# Mutating a nanobody against an ATP-dependent zinc protease

The target is an ATP-dependent zinc protease from Candidatus Saccharibacteria.

Target sequence: MTKVLGRAERVDFADYGLHDIPAKVDTGAYSSSIDCSKVELRNGELEFILFHPSVKGYTGELHHTQEFDTTEVKNANGVQLRYVIFPQMTINGETRRCRLTLADRSKLRYPVLIGRRFLREGEYTVDVRIGKGLPDDEEERNL

Starting nanobody, numbered sequentially along the chain: QVQLQESGGGLVQPGGSLRLSCAASGTTISRNAMGWYRQAPGKERELVASIATLGITNYAESVEGRFTISRDNVKNTLYLQMNSLKPEDTAMYYCRDMHNGSWGQGTQVTVSS

Modelled complex:
């Protein structure tokens, strides 16, 4: 069966106690990402805090994982390391393992971004008419 | 379809060495975080060693200095070199692709005492 997502979705990360989190479905992005305010590797475990205090859903809880990946981003200071986590994410009634880069998204409209890698691996199509009651680009111009 | 196939287990005396291999298909291990886990009878499966896409490695404290995780990107194969083996290393050893969550079927390591 063809699985359809909207331009925006509300997602759950049950293992983190996070529910009804706004996510942008972005076919222009390859990788998926999630807002974080802290990330650090300590004693072989990745420690992180999801979201910033200004983001709905912020709890301040420190999470740990032994399962993580790394990626690179380039900036004026050279190559910077970014960490990747693999939570179970529930989206449109289906729970799937999701690869999420931990990034500072505190000033962006959506705390979670879902990219083409996830969409392709899950065999999703996107219907841009479906918004789940979440802001569109035009509705967000004055924010 | 992702398939992971472990090999190289066996019976070895304390102080001996083994090298485990995990041949991968349907995935490119150089692009994914990979790990070796083990499960002893009556215990939960535990991470033994991991290697991230950029090559950062991590080891369980109980094996640090004795085990080495590595990979051969040409053969698409993950390795675990196990040195100075102890009876408490006896377990079923599993390969895991952390990106897609896949497991191999496991290879038995038995360290006789």
């Amino acid at each position: 069966m063809t699985k359809v997502l909207g331009r925006a979705e509300r997602v759950d990360f049950a293992d983190y106690g996070l529910h009804d989190i706004p996510a942008k479905v972005d076919t222009g992005a390859y990788s998926s990402s999630i807002d974080c305010s802290k990330v650090e590797l300590r004693n072989g475990e990745l420690e992180f805090i999801l979201f910033h205090p200004s983001v709905k859903g912020y709890t301040g809880e420190l999470h740990h994982t032994q399962e993580f990946d790394t990626t690179e981003v380039k900036n004026a200071n050279g190559v910077q390391l970014r960490y990747v986590i693999f939570p179970q994410m529930t989206i449109n009634g289906e729970t799937r393992r999701c690869r999420l880069t931990l990034a500072d998204r505190s000033k962006l409209r959506y705390p979670v971004l879902i990219g083409r890698r996830f969409l392709r691996e899950g065999e999703y199509t996107v219907d841009v008419r479906i918004g789940k009651g979440l802001p569109d680009d035009e509705e967000e111009r004055n924010l | 379809q992702v398939q992971l196939q472990e090999s190289g287990g066996g019976l070895v005396q304390p102080g001996g060495s083994l090298r485990l291999s995990c041949a991968a298909s349907g995935t490119t291990i150089s692009r994914n975080a990979m790990g070796w886990y083990r499960q002893a009878p009556g215990k939960e499966r535990e991470l033994v060693a991991s290697i991230a896409t950029l090559g950062i490695t991590n080891y369980a404290e109980s094996v640090e200095g004795r085990f080495t995780i590595s990979r051969d990107n040409v053969k698409n194969t993950l390795y675990l070199q196990m040195n100075s083996l102890k009876p408490e290393d006896t377990a079923m050893y599993y390969c895991r692709d952390m990106h897609n969550g896949s497991w191999g079927q496991g290879t038995q390591v038995t360290v006789s005492s």

All structures and effects on binding described here are computed predictions, not laboratory measurements.

Design 1. The mutations are R96K, M98I, N100S and G101L, in the binder's CDR3 loop. Arg96 forms a salt bridge with target Glu67, Met98 rests against target Glu67 and Phe86, and Asn100 and Gly101 graze target Arg97. Assessed together, they give a binder predicted to perform like the parent sequence, which stays. Lys96 loses the salt bridge and binder His99 its hydrogen bond to target Glu121, while Ile98 keeps methionine's contacts and Leu101 meets target Arg97. Gains and losses may cancel.

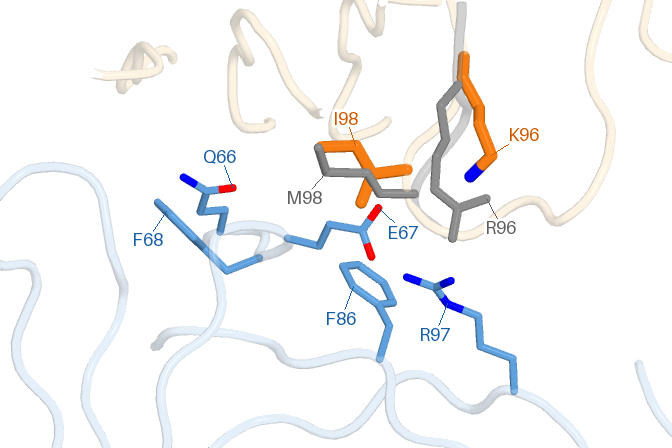
M98I and R96K, with old side chains in gray, new ones in orange, and target residues including Glu67, Phe86 and Arg97 in blue. Dashes in these pictures mark polar contacts in a single prediction; a bond that most other predictions lack is treated as absent in the text.

Design 2. L54M and I56K in CDR2 accompany H99S and G101L. Leu54 lies along target Thr70, Thr71 and Glu72, and His99 reaches target Arg97, Arg99, Arg117 and Glu121; Ile56 and Gly101 are peripheral. The variant's predicted affinity stays about level with the parent sequence, which is retained. Met54 loses a backbone hydrogen bond to target Thr70, and Ser99 touches only target Phe86. Leu101 may compensate by reaching the target's Gln88, Arg96 and Arg97.

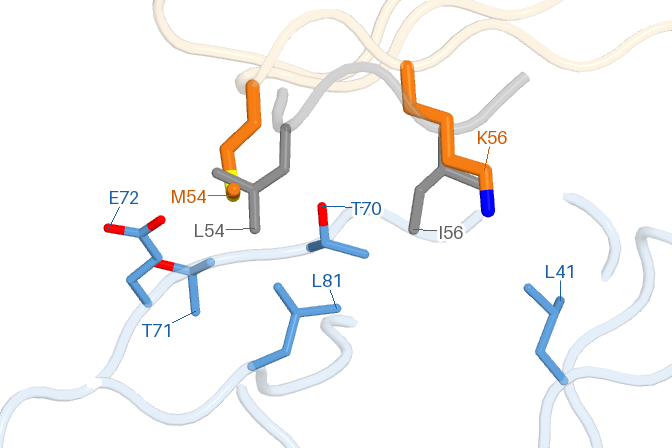
L54M and I56K beside target Leu41, Thr70, Thr71 and Glu72.

Design 3. A33P replaces a CDR1 alanine that sits against target Asp69. The change seems to hurt predicted binding and is dropped. Pro33 touches target Phe68 as well as Asp69, but the nanobody docks differently. The rigid ring may not suit the original arrangement with these neighbors.

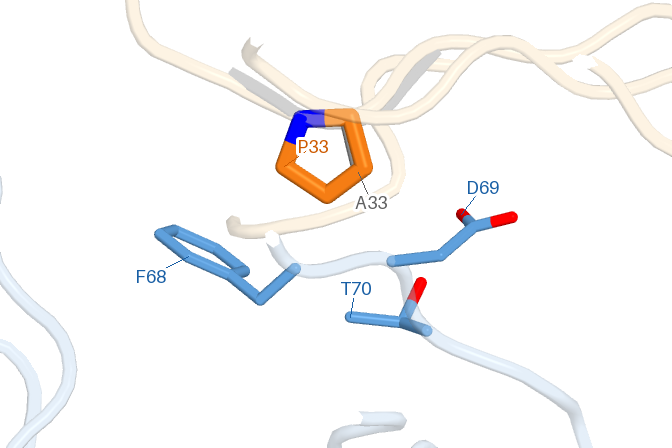
A33P near target Phe68, Asp69 and Thr70, with the old binder overlaid on the new pose.

Design 4. I56F enlarges a CDR2 residue that only brushes target Leu41, Thr70 and Leu81. Against the parent sequence, it is predicted to leave binding about unchanged, and it is not kept. Phe56 just skims target Thr70, so the ring probably finds little to bury itself against.

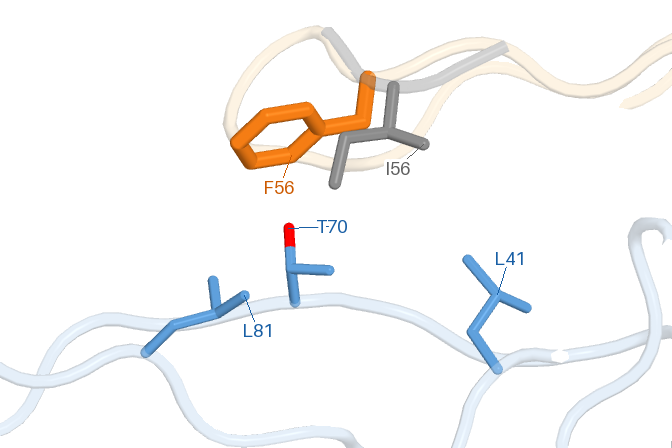
I56F beside target Leu41, Thr70 and Leu81.

Design 5. T53K alters a CDR2 threonine that hydrogen-bonds to target Asp69 through its backbone and side chain. With lysine, the binder is predicted to underperform the parent sequence by a wide margin, so threonine stays. No reliable docked structure emerges. Lysine might look like a natural partner for aspartate, but it is probably too long to replace a close hydroxyl contact.

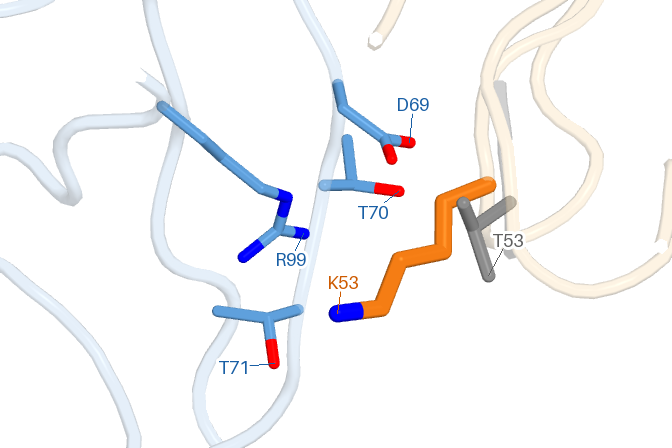
T53K overlaid on the earlier pose, near target Asp69, Thr70 and Arg99.

Design 6. T53I swaps the same threonine, with its bonds to target Asp69, for a similarly branched, nonpolar residue. The variant's predicted affinity sinks far below that of the parent sequence, and it is discarded. Ile53 keeps the backbone bond and presses against target Asp69 and Thr70, but the side-chain bond is gone. The hydroxyl appears to matter more than added packing.

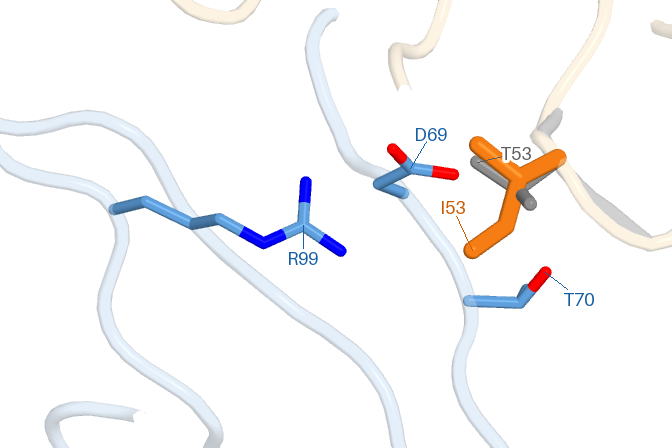
T53I beside target Asp69, Thr70 and Arg99.

Design 7. M98F puts a ring where the CDR3 methionine touches target Glu67 and Phe86 and makes a backbone hydrogen bond to target Arg97. The change seems to help predicted binding, and this design becomes the parent sequence. Phe98 keeps those contacts, and binder His99 now also meets target Phe86. A flat, less flexible side chain plausibly fits this aromatic patch more snugly.

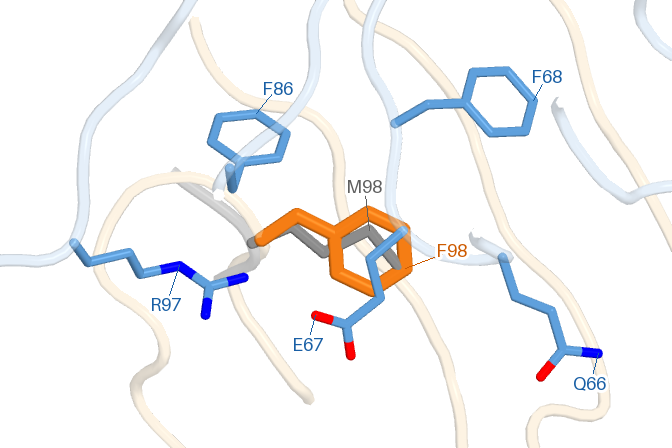
M98F among target Glu67, Phe68, Phe86 and Arg97.

Design 8. N32S in CDR1 joins R96K, F98W and G101Y. Asn32 and Gly101 make only glancing contact, Arg96 pairs with target Glu67, and Phe98 lies against target Glu67 and Phe86. Against the parent sequence, the set is predicted to leave binding much the same and is not adopted. Lys96 holds the salt bridge, Trp98 extends to target Phe68, and Tyr101 hydrogen-bonds to target Arg97. Binder His99 changes partners, losing target Arg117 and Glu121, which may offset the gains.

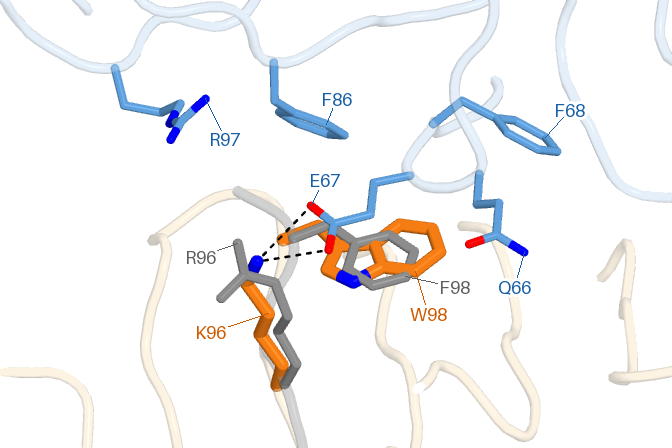
F98W and R96K beside target Glu67, Phe68, Phe86 and Arg97.

Design 9. The mutations are A52L, R96T, F98S and G101R. Ala52 in CDR2 touches target Asp69 and Thr70, Arg96 and Phe98 share target Glu67, and Gly101 grazes target Arg97. Assessed as a group, they give a binder predicted to fall far short of the parent sequence, and none is kept. Leu52 reaches target Phe68. Thr96 makes no lasting contact, and Arg101 takes over the salt bridge but sits near the positive target Arg97. That repulsion and the missing ring at Ser98 are plausible costs.

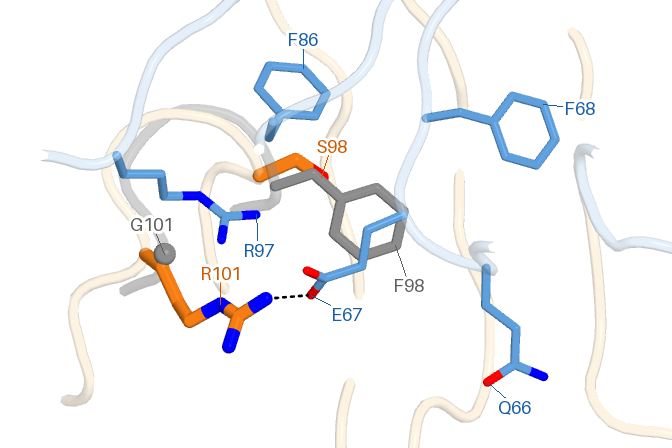
F98S and G101R beside target Glu67, Phe86 and Arg97.

Design 10. R96Y exchanges the arginine paired with target Glu67 for a neutral aromatic. The variant's computed affinity drops far below that of the parent sequence, so arginine remains. The binder cannot be placed with confidence. Since design 1 holds level without the salt bridge, the cause may be the ring's bulk or the loss of positive charge more generally.

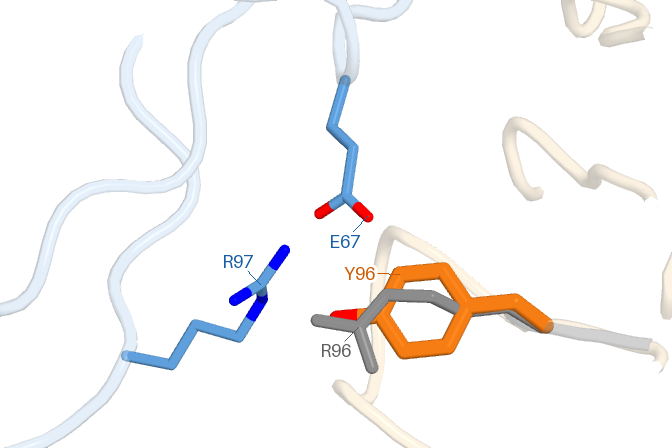
R96Y overlaid on the earlier pose, near target Glu67 and Arg97.

Design 11. N32M, A33V, T53D and N58D span CDR1 and CDR2. Asn32 brushes target Asp69, Ala33 rests on it, Thr53 bonds to it, and Asn58 touches target Gly44. The combination seems to hurt predicted binding badly and is dropped. There is no trustworthy pose to inspect. Asp53 would put a negative charge beside target Asp69, a likely problem, though the other mutations may contribute.

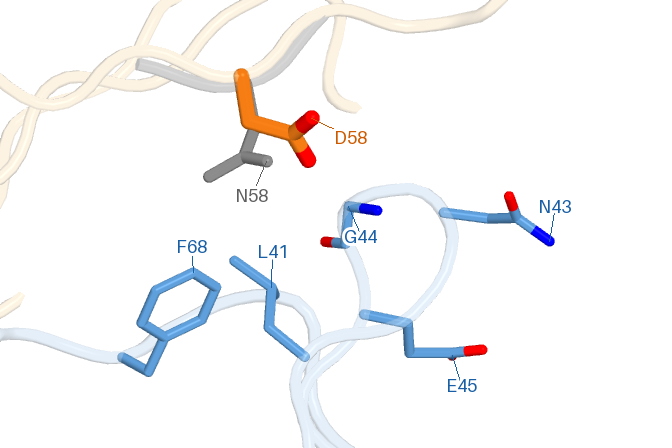
N58D overlaid on the earlier pose, near target Gly44, Glu45 and Phe68.

Design 12. This design combines A33T, L54V, R96P and H99Y. Ala33 touches target Asp69, Leu54 follows the target strand from Thr70 to Glu72, Arg96 pairs with target Glu67, and His99 bonds to target Glu121. Against the parent sequence, the result is predicted to be a poorer binder and is set aside. Thr33 adds hydrogen bonds to target Phe68 and Asp69, and Tyr99 keeps the Glu121 bond. However, Pro96 disengages, and the backbone bonds from binder positions 54 and 98 disappear, probably outweighing the additions.

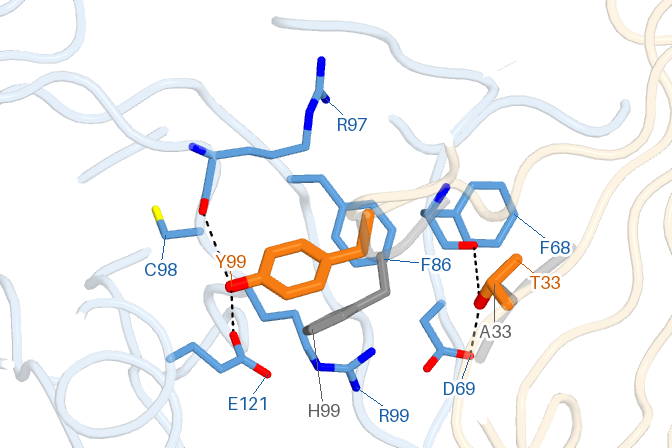
H99Y and A33T among target Asp69, Phe86, Arg97 and Glu121.

Design 13. The mutations are T53S, L54F, R96L and G101Q. The old residues respectively bond to target Asp69, line target Thr70 to Glu72, pair with target Glu67 and skim target Arg97. The resulting binder is predicted to greatly underperform the parent sequence, which stands. No dependable pose is found. Losing the charge at binder position 96 is a reasonable suspect, but its effect is not isolated.

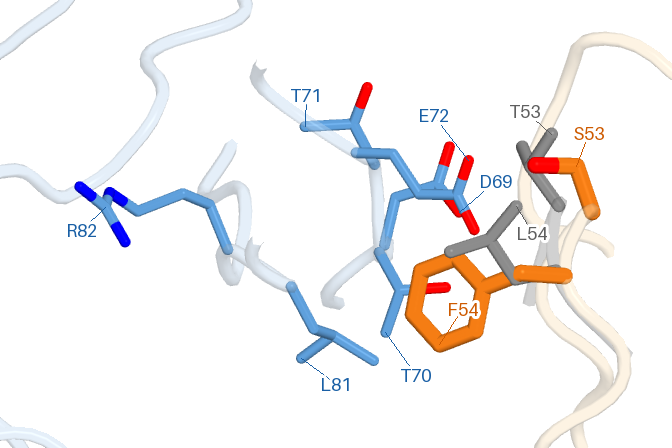
L54F and T53S overlaid on the earlier pose, near target Asp69 through Glu72.

Design 14. A33D, T53S, L54I and F98W come together. Ala33 and Thr53 contact target Asp69, Leu54 follows the same strand, and Phe98 touches target Glu67 and Phe86. The variant's expected affinity sinks far below that of the parent sequence, and it is discarded. The nanobody moves elsewhere, with Asp33, Ile54 and Trp98 contacting a patch formed by target Arg10 and Arg129 to Lys132. Repulsion between binder Asp33 and target Asp69 could disfavor the original site.

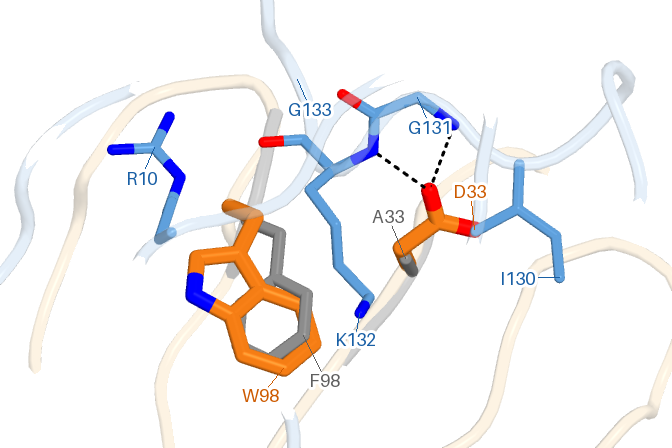
F98W and A33D near target Arg10, Gly131 and Lys132, with the old binder overlaid on the new pose.

Design 15. The mutations are A33P, A52L, N58L and H99F. Ala33 and Ala52 touch target Asp69, Asn58 meets target Gly44, and His99 bonds to target Glu121 while touching target Phe86, Arg99 and Arg117. The combination seems to help predicted binding and becomes the parent sequence. Leu52 and Leu58 settle against target Phe68, Pro33 and Phe99 against target Phe86, and binder Asn32 gains a hydrogen bond to target Arg99. Covering those target rings probably outweighs the hydrogen bonds lost at binder positions 54, 98 and 99. No single mutation can take the credit, and design 3 suggests that proline depends on its neighbors.

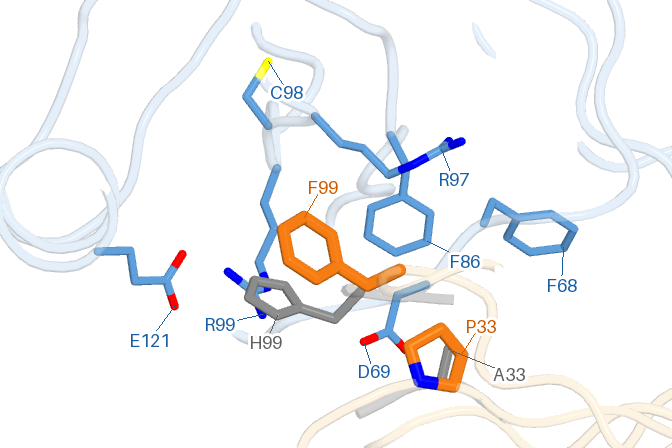
H99F and A33P among target Phe68, Asp69, Phe86 and Arg99.

Design 16. P33L changes the proline now lying against target Asp69 and Phe86. Against the parent sequence, it is predicted to make a far poorer binder, so proline stays. Leu33 touches target Glu67, Phe68 and Phe86 but leaves Asp69, and binder Asn32 loses its bond to target Arg99. The longer side chain may push CDR1 out of position.

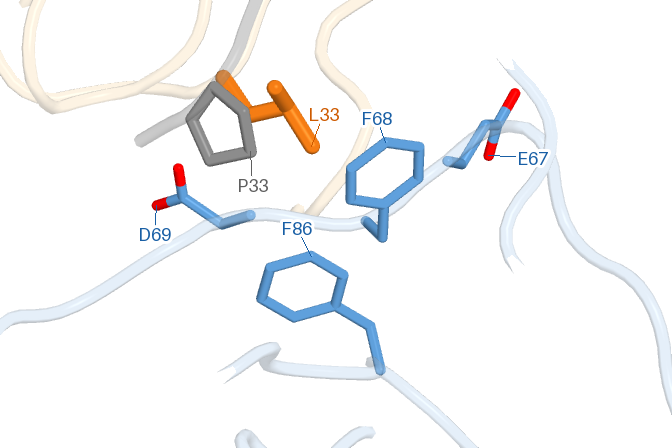
P33L beside target Glu67, Phe68, Asp69 and Phe86.

Design 17. The mutations are P33G, L52P, F98Q and F99L. Pro33, Phe98 and Phe99 surround target Phe86, while Leu52 lies on target Phe68 and Thr70. Assessed together, they leave the binder far behind the parent sequence in predicted binding, and none is kept. Gly33 gives up target Phe86 and bonds to Asp69 through its backbone, while Pro52 hardly reaches the target. Gln98 and Leu99 still touch target Phe86, but thinner hydrophobic packing overall is a likely explanation.

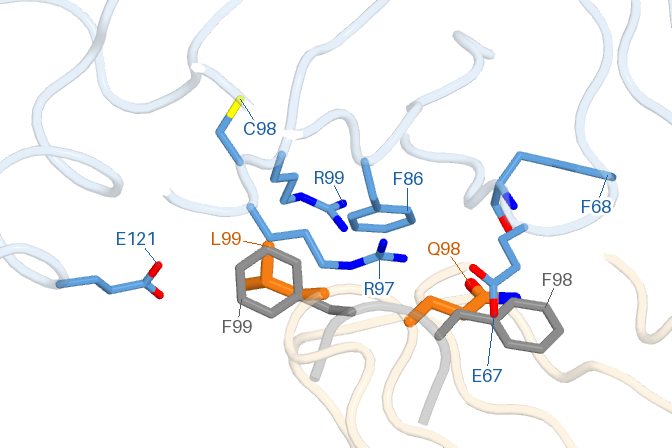
F99L and F98Q among target Glu67, Phe86, Arg97 and Arg99.

The best overall is design 15, which carries A33P, A52L, N58L, M98F and H99F. It is predicted to bind far better than the starting nanobody, and its interface is modelled with confidence.

Final sequence: QVQLQESGGGLVQPGGSLRLSCAASGTTISRNPMGWYRQAPGKERELVASILTLGITLYAESVEGRFTISRDNVKNTLYLQMNSLKPEDTAMYYCRDFFNGSWGQGTQVTVSS

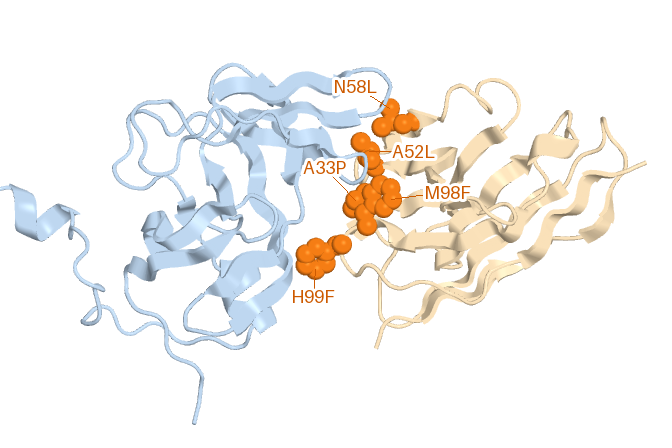
The final complex, with the target in pale blue, the binder in pale orange and side chains that differ from the start as orange spheres.

On this target, the predictions favor hydrophobic cover for Phe68 and Phe86. The binder supplies leucines at 52 and 58 for the former, and phenylalanines at 98 and 99 with a compact proline at 33 for the latter. Only Phe98 shows a benefit on its own; the others are supported as a set. Binder Leu54 extends the interface along target Thr70 to Glu72.

The predictions also favor polar partners for the target's acidic residues: binder Thr53 for Asp69, and binder Arg96, alongside framework Tyr37, for Glu67. Lysine at 96 appears tolerable in the combinations tried. The binder changes to avoid are lysine or isoleucine at 53, an uncharged residue at 96, leucine at 33, and probably acidic residues facing target Asp69 or polar replacements for Phe98. Extra bulk at the peripheral positions 56 and 101 brings no clear predicted gain.